Mutations in a minibinder against a thioredoxin domain

The target is a thioredoxin domain-containing protein from Eubacteriales bacteria, and the sequence used here may represent just one of its domains. The binding site consists of loops and adjoining stretches of helix, where a hydrophobic patch is bordered by polar and charged residues.

Target sequence: MGEKTTITIENKEQYEQLIMEKDPVILYFSSLNCNVCQAVFPKLMTLVNDYSIPVAKINVDEQLEIAGQSLVFTVPTILIMYEGKEVLRESRFIDFSNIARTLEFVFCNNIQ

The starting design is a minibinder of 77 residues: NNLTKEERRERGKYEIRLMIKLVLEVLKNPEKRKETVKIIREIYLEFLKNTAKNDPELKKEAKRVYKIFQKRVKALQ

Co-folded model of the target and the binder:
């Protein structure tokens, strides 16, 4: 796992440029006061290790506007963005099987 | 990630407080109100079913907050 696979979102402009590019990206909404988030993030990174998709980390306590734009009301929340659209949303009790299936769909369709 | 009973309760309280902050932020944008109402309802029902399943105090607090949310949205129409 290299630095290119994880992005820490520090401001709204950085986030907006990332979304405007429309490349596949996983948005990981978390909080420092969320112990479940600390357990979820390593599992997410293990799962995505087999794919060329960056993970953008968003701290909801610091980025309330970004969380609001994405309609994220709980943590952890994982969004998969594909072609500028949200294709998966997992909140609170993360179903990693759904994430894996969505990633396989996204990368299988890109083979066309 | 086995949570004790006290840890689940404290997580539930934190989630309620975070949700209030985020809802207030989103409600500044009238264009997002319908989608916000839909998502908050789904989160609320799931919270009652899972996070607050065996915790009457969390259920009471979640119901109180949800009622306030419904009144706030109605007042902004």
């Amino acid at each position: 796992m290299g630095e290119k696979t994880t992005i820490t979102i520090e401001n709204k402009e950085q986030y907006e440029q990332l979304i405007m590019e429309k490349d596949p990206v996983i948005l990981y909404f978390s909080s420092l006061n969320c112990n479940v988030c600390q357990a979820v993030f390593p599992k997410l990174m293990t799962l995505v290790n087999d794919y060329s998709i960056p993970v953008a980390k968003i701290n909801v306590d610091e980025q309330l506007e970004i969380a609001g734009q994405s309609l994220v009301f709980t943590v952890p929340t994982i969004l998969i963005m594909y072609e500028g659209k949200e294709v998966l949303r997992e909140s609170r009790f993360i179903d990693f099987s759904n994430i894996a299936r969505t990633l396989e769909f996204v990368f299988c369709n890109n083979i066309q | 990630n086995n949570l004790t009973k006290e840890e689940r309760r404290e997580r539930g309280k934190y989630e309620i407080r975070l949700m209030i902050k985020l809802v207030l932020e989103v409600l500044k944008n009238p264009e997002k109100r319908k989608e916000t109402v839909k998502i908050i309802r789904e989160i609320y029902l799931e919270f009652l079913k899972n996070t607050a399943k065996n915790d009457p105090e969390l259920k009471k607090e979640a119901k109180r907050v949800y009622k306030i949310f419904q009144k706030r949205v109605k007042a902004l129409q």

The binder meets the target with two helices. L22, V23 and V26 of the first and T36, I39, I40 and I43 of the second gather around the target's loop residue F73. Elsewhere, binder Y14 reaches target S31, N33 and D61, while several polar binder residues engage target R92. All structures and outcomes here are computed rather than measured, with each effect judged by comparing predicted interfaces. Each candidate is built on the best design so far, called the parent, and compared with it.

The first candidate, R11I, is predicted to be harmless. The arginine, on the first helix, rests against target V36 and hydrogen bonds to the backbone of target R92, whereas isoleucine finds no stable partner. Those contacts apparently contribute little, and the starting design remains the parent.

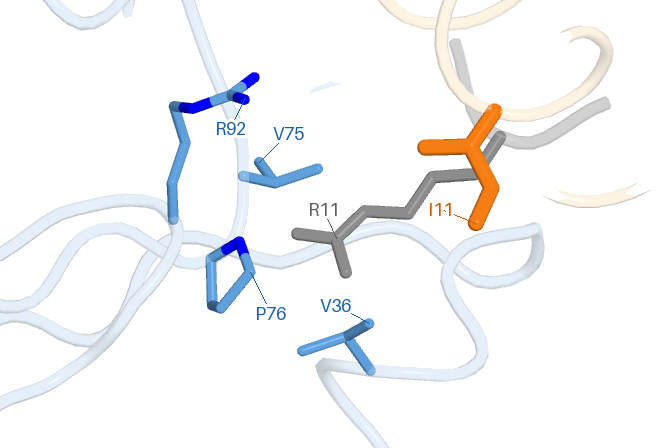
R11I near target V36, V75, P76 and R92, with the old side chain in gray, the new one in orange and target residues in blue. In every panel, a dashed line is a polar contact in that particular model; a bond that most other predictions lack is treated as absent in the text.

Making E46W and T51W together on the second helix gives a predicted loss. In the parent, E46 forms a salt bridge with target R92 and touches target F93, and T51 hydrogen bonds to the same arginine. The candidate cannot be placed reliably on the target, so its contacts are unknown. Two bulky rings may fit this polar edge poorly, but neither can be blamed alone, and both are dropped.

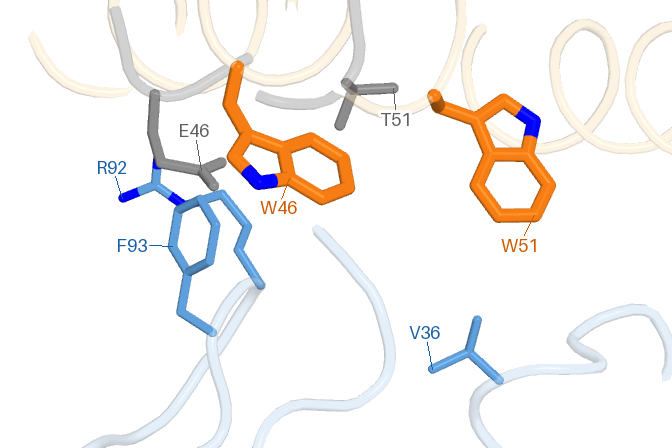
E46W and T51W, shown with target V36, R92 and F93.

With L22I, the binder is predicted to bind more tightly. Leucine at this first-helix position lies against target L64 and F73. Isoleucine keeps F73 and trades L64 for A67 and V72, while binder K32 picks up target Q69. The two side chains are equal in size, so the benefit probably comes from shape: isoleucine branches nearer the backbone and may fill this hydrophobic space more snugly. This candidate becomes the parent.

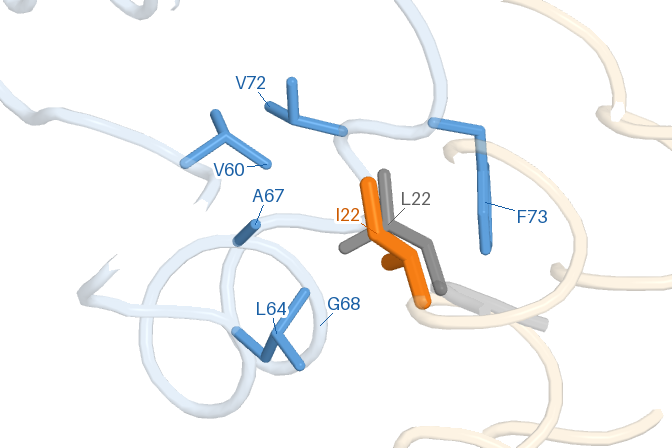
L22I among target V60, L64, A67, G68, V72 and F73.

The combination of V23W and T51Q is expected to hurt. Tryptophan preserves the valine's contact with target F73 and adds a hydrogen bond to its backbone, but glutamine gives up the threonine's bond to target R92. Although new contacts appear elsewhere, binder E15 loses its salt bridge to R92 and binder I22 separates from target A67. The large ring may be shifting the helix, though the effects of the two mutations cannot be separated. Neither is kept.

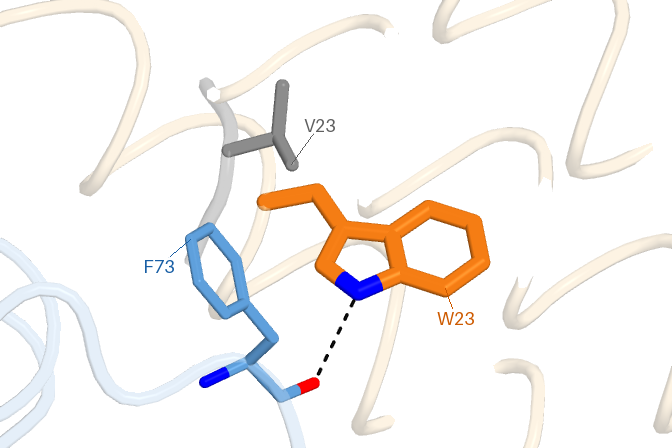
V23W beside target F73.

M19L is predicted to be harmful. Methionine and leucine alike only graze target F73 from the first helix, so the local contacts do not explain the result. Binder Y14 does lose its hydrogen bond to target D61, which may signal a small change in how the helix sits. The parent keeps M19.

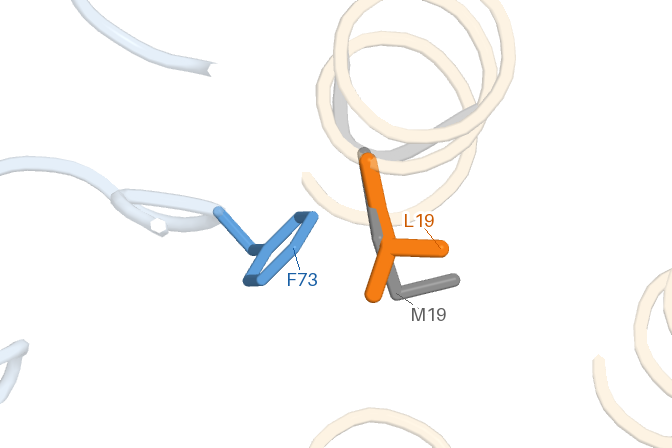
M19L beside target F73.

V26A brings a predicted gain. Alanine touches target G68 and F73 just as valine does in the parent, and its neighbor on the first helix, E25, now reaches target L64. Because glycine has no side chain, the target helix can be approached closely at G68, and a smaller binder residue plausibly takes advantage of this. A26 is carried forward with I22.

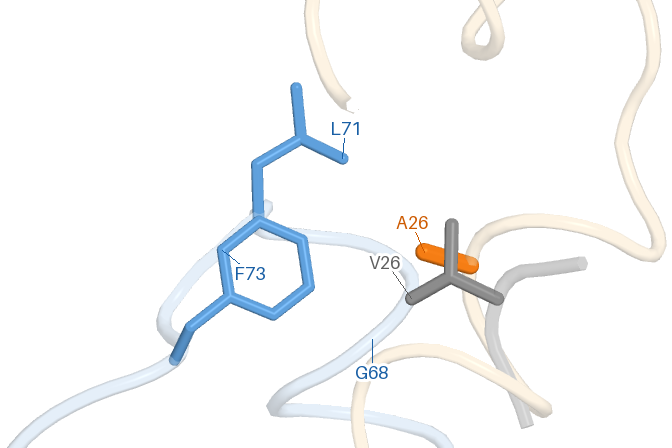
V26A facing target G68, L71 and F73.

M19N leaves predicted binding about where it was. Unlike methionine, asparagine hydrogen bonds to the backbone of target F73, and binder L18 gains contact with target D61. However, binder E15, I22 and K32 lose their respective contacts with target R92, V72 and Q69. These changes may cancel, which is why a new hydrogen bond must be weighed with the rest of the interface. The parent is unchanged.

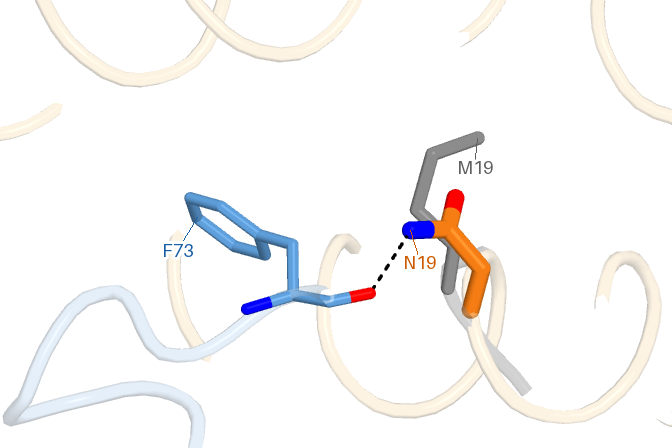
M19N beside target F73.

I40H, on the second helix, is expected to make little difference. Isoleucine lies against target F73, while histidine makes no consistent contact with the target. Among other small shifts, binder M19 settles against F73 and perhaps compensates. The position appears to tolerate this more polar residue, but with no advantage to the change, I40 stays.

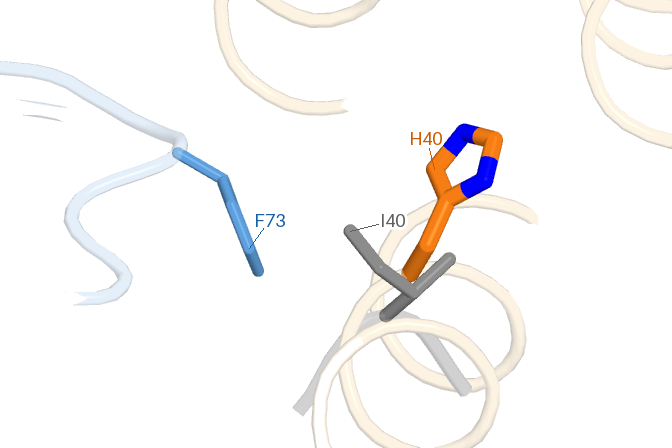
I40H beside target F73.

The candidate carrying Y14W is predicted to bind more tightly. In the parent, tyrosine touches target N33 and hydrogen bonds to target D61. Tryptophan gives up that bond and spreads across target S31, N33 and C34. Broader packing along this loop seems to be worth more than the polar interaction of the tyrosine hydroxyl. W14 joins the parent.

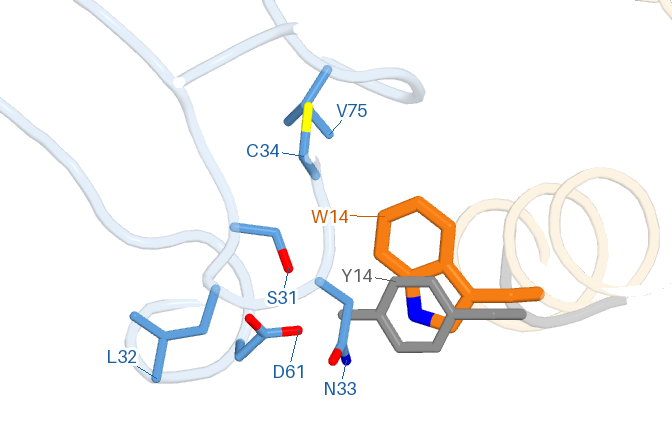
Y14W with target S31, L32, N33, C34, D61 and V75.

M19W produces a predicted loss. Despite its size, tryptophan makes no more than the glancing contact with target F73 that methionine makes, and binder K32 loses touch with target Q69. The added bulk buys no new packing, although the contacts give no clear reason for the penalty. The mutation is set aside.

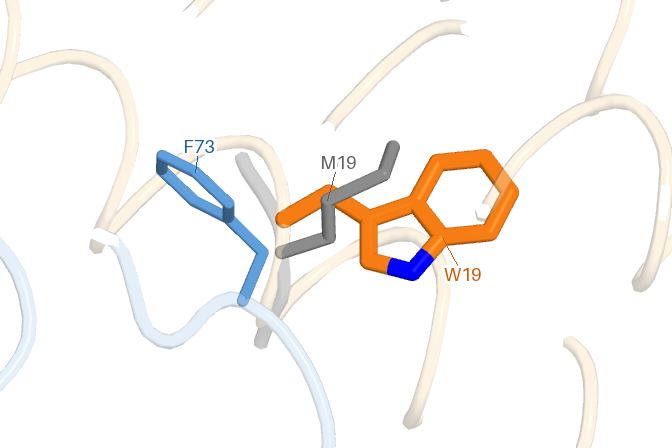
M19W beside target F73.

With A26G, the binder is predicted to bind much more weakly. Alanine sits against target G68 and F73, whereas glycine hardly reaches G68. Binder I22 also loses target V72, and binder E46 loses target F93. The alanine methyl group probably fills a space that glycine leaves empty, and glycine's flexibility may also destabilize the helix. A26 is retained.

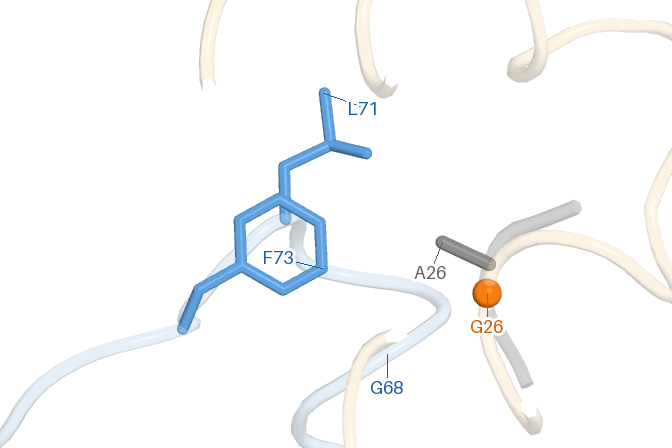
A26G facing target G68, L71 and F73.

E35D is predicted to be harmless. Aspartate has the same charge as glutamate with one methylene group fewer, and both lean on target L71 from the second helix. This contact does not seem to need the extra reach, and the parent keeps E35.

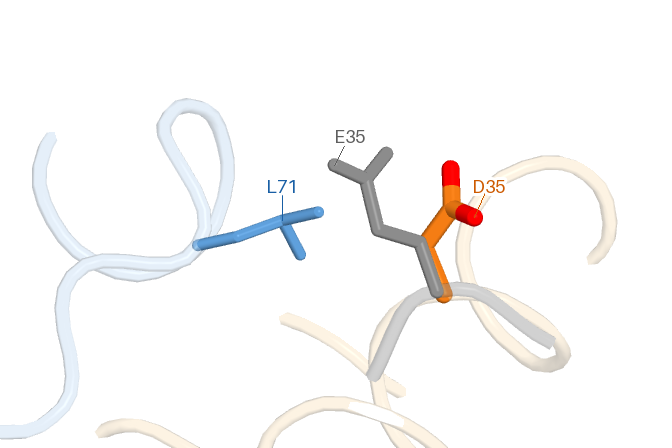
E35D beside target L71.

A26V, which restores the starting residue, is expected to hurt. Valine contacts target L71 as well as G68 and F73, but binder E25 no longer reaches target L64. This mirrors V26A and supports the inference that the branched side chain holds the binder slightly away from the target helix. Touching more residues need not mean fitting better, and alanine stays.

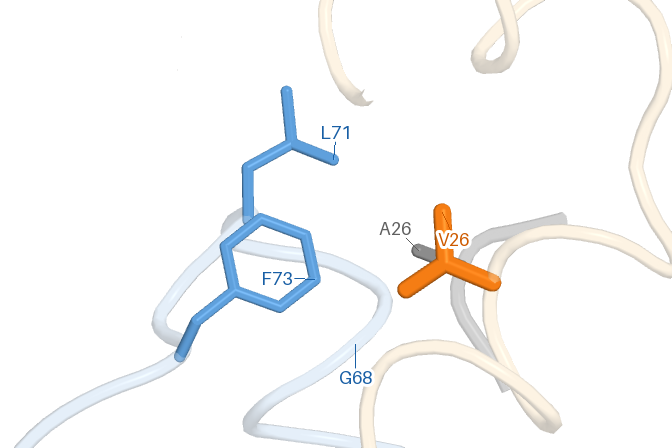
A26V facing target G68, L71 and F73.

Pairing V23G with I43L is predicted to be helpful. On the first helix, glycine retains only a trace of the valine's contact with target F73. On the second, leucine keeps F73 but lets go of target T74. Binder I22 gains target L64, while binder E46 and T51 lose their respective contacts with target F93 and R92. Less bulk at position 23 and a different shape at 43 may let the helices settle better around F73, but neither mutation is tested alone. Both enter the parent.

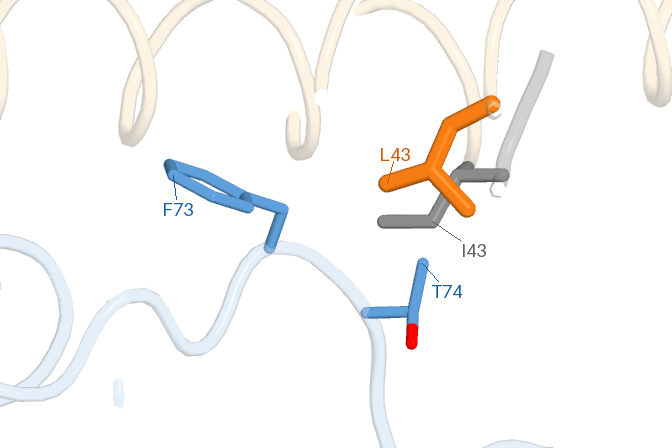
I43L with target F73 and T74.

L18M combined with A26Q gives a large predicted loss. Methionine keeps the leucine's contact with target V60 and adds T74. Glutamine hydrogen bonds to the backbone of target G68 and Q69 but lacks the alanine's contact with F73. Meanwhile, binder I22 and K32 part from target L64 and L71, respectively. A long side chain at position 26 could be propping the interface open, consistent with the valine result, though L18M may share the responsibility. Both are discarded.

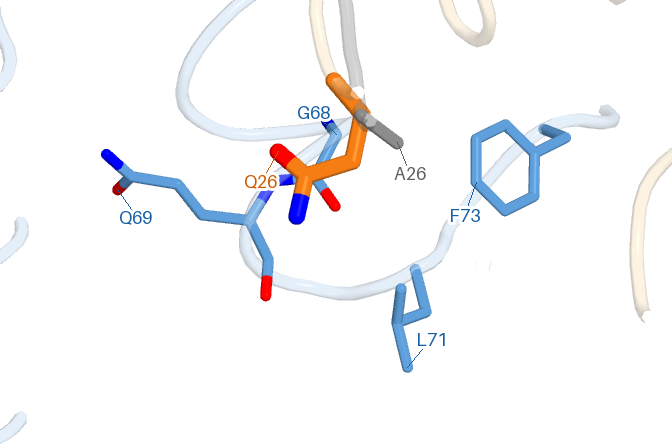
A26Q with target G68, Q69, L71 and F73.

The candidate with A26Y and I40Y is predicted to bind far more weakly. Both original residues touch target F73, and A26 also meets target G68. No dependable arrangement of the complex emerges with the tyrosines, leaving no new contacts to examine. Crowding at position 26 is a reasonable guess, but a contribution from I40Y cannot be excluded. The parent stands.

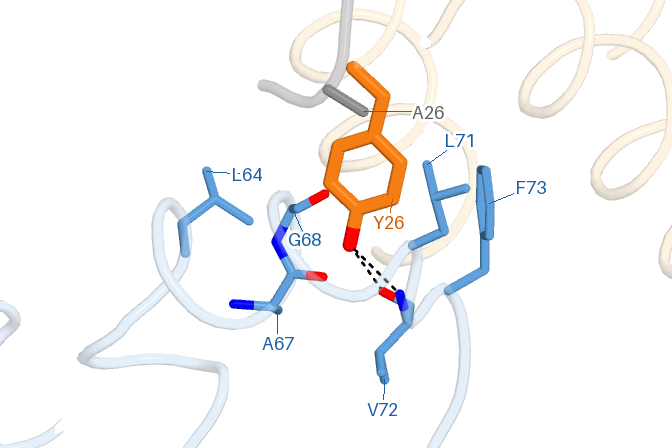
A26Y among target L64, A67, G68, L71, V72 and F73.

K32A is predicted to be neutral. The lysine, on the second helix, lies along target L71, which the shorter alanine only brushes. That packing appears to add little, and K32 is left in place.

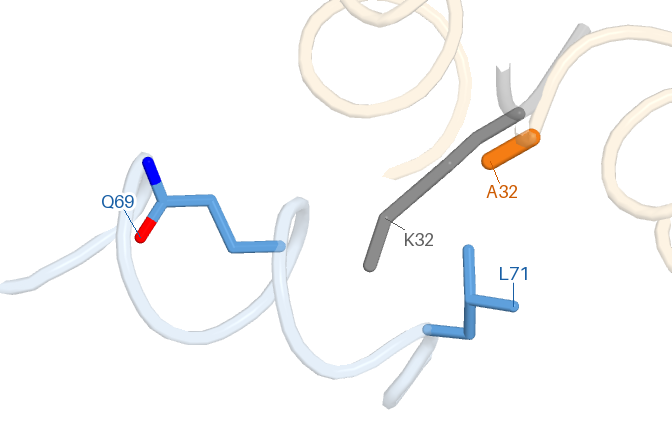
K32A near target Q69 and L71.

The best design overall therefore carries Y14W, L22I, V23G, V26A and I43L. Its interface is modelled with confidence, and it is predicted to bind much more tightly than the starting design.

Final sequence: NNLTKEERRERGKWEIRLMIKIGLEALKNPEKRKETVKIIRELYLEFLKNTAKNDPELKKEAKRVYKIFQKRVKALQ

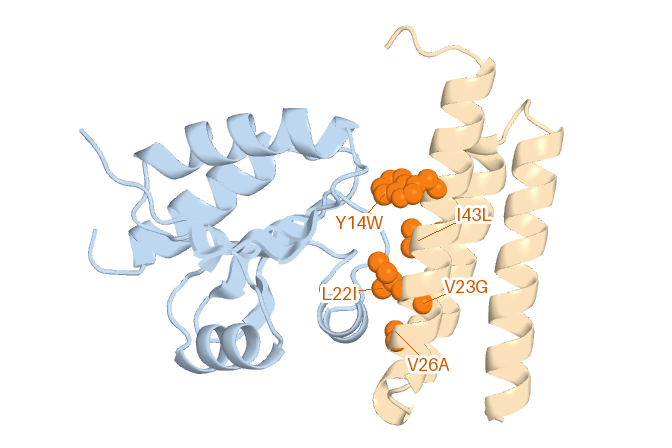
The whole final complex, with the target in pale blue, the binder in pale orange and the side chains that differ from the start as orange spheres.

Against this target, the predictions favor a close hydrophobic fit around F73 and the neighboring helix. On the binder's first helix, they prefer isoleucine to leucine at position 22, where it finally contacts target V60, L64, A67, V72 and F73. At position 26, opposite target G68, they prefer alanine, with glycine apparently too small and valine too large. At position 14 they favor the broad ring of tryptophan along the target's S31 to C34 loop. Binder L18 covers target V60, and T36, I39, I40 and L43 complete the enclosure of F73, with G23 and L43 supported only as a pair.

The edges appear more forgiving. Binder E15 retains a salt bridge to target R92, while binder positions 11, 32 and 35 each accept the substitution tried. The predictions argue against leucine or tryptophan at position 19, against paired tryptophans at 46 and 51 and, less certainly because the evidence comes from double mutations, against large residues at 23 and 26. Around target F73, they favor compact side chains that fit the available space over added bulk or extra hydrogen bonds.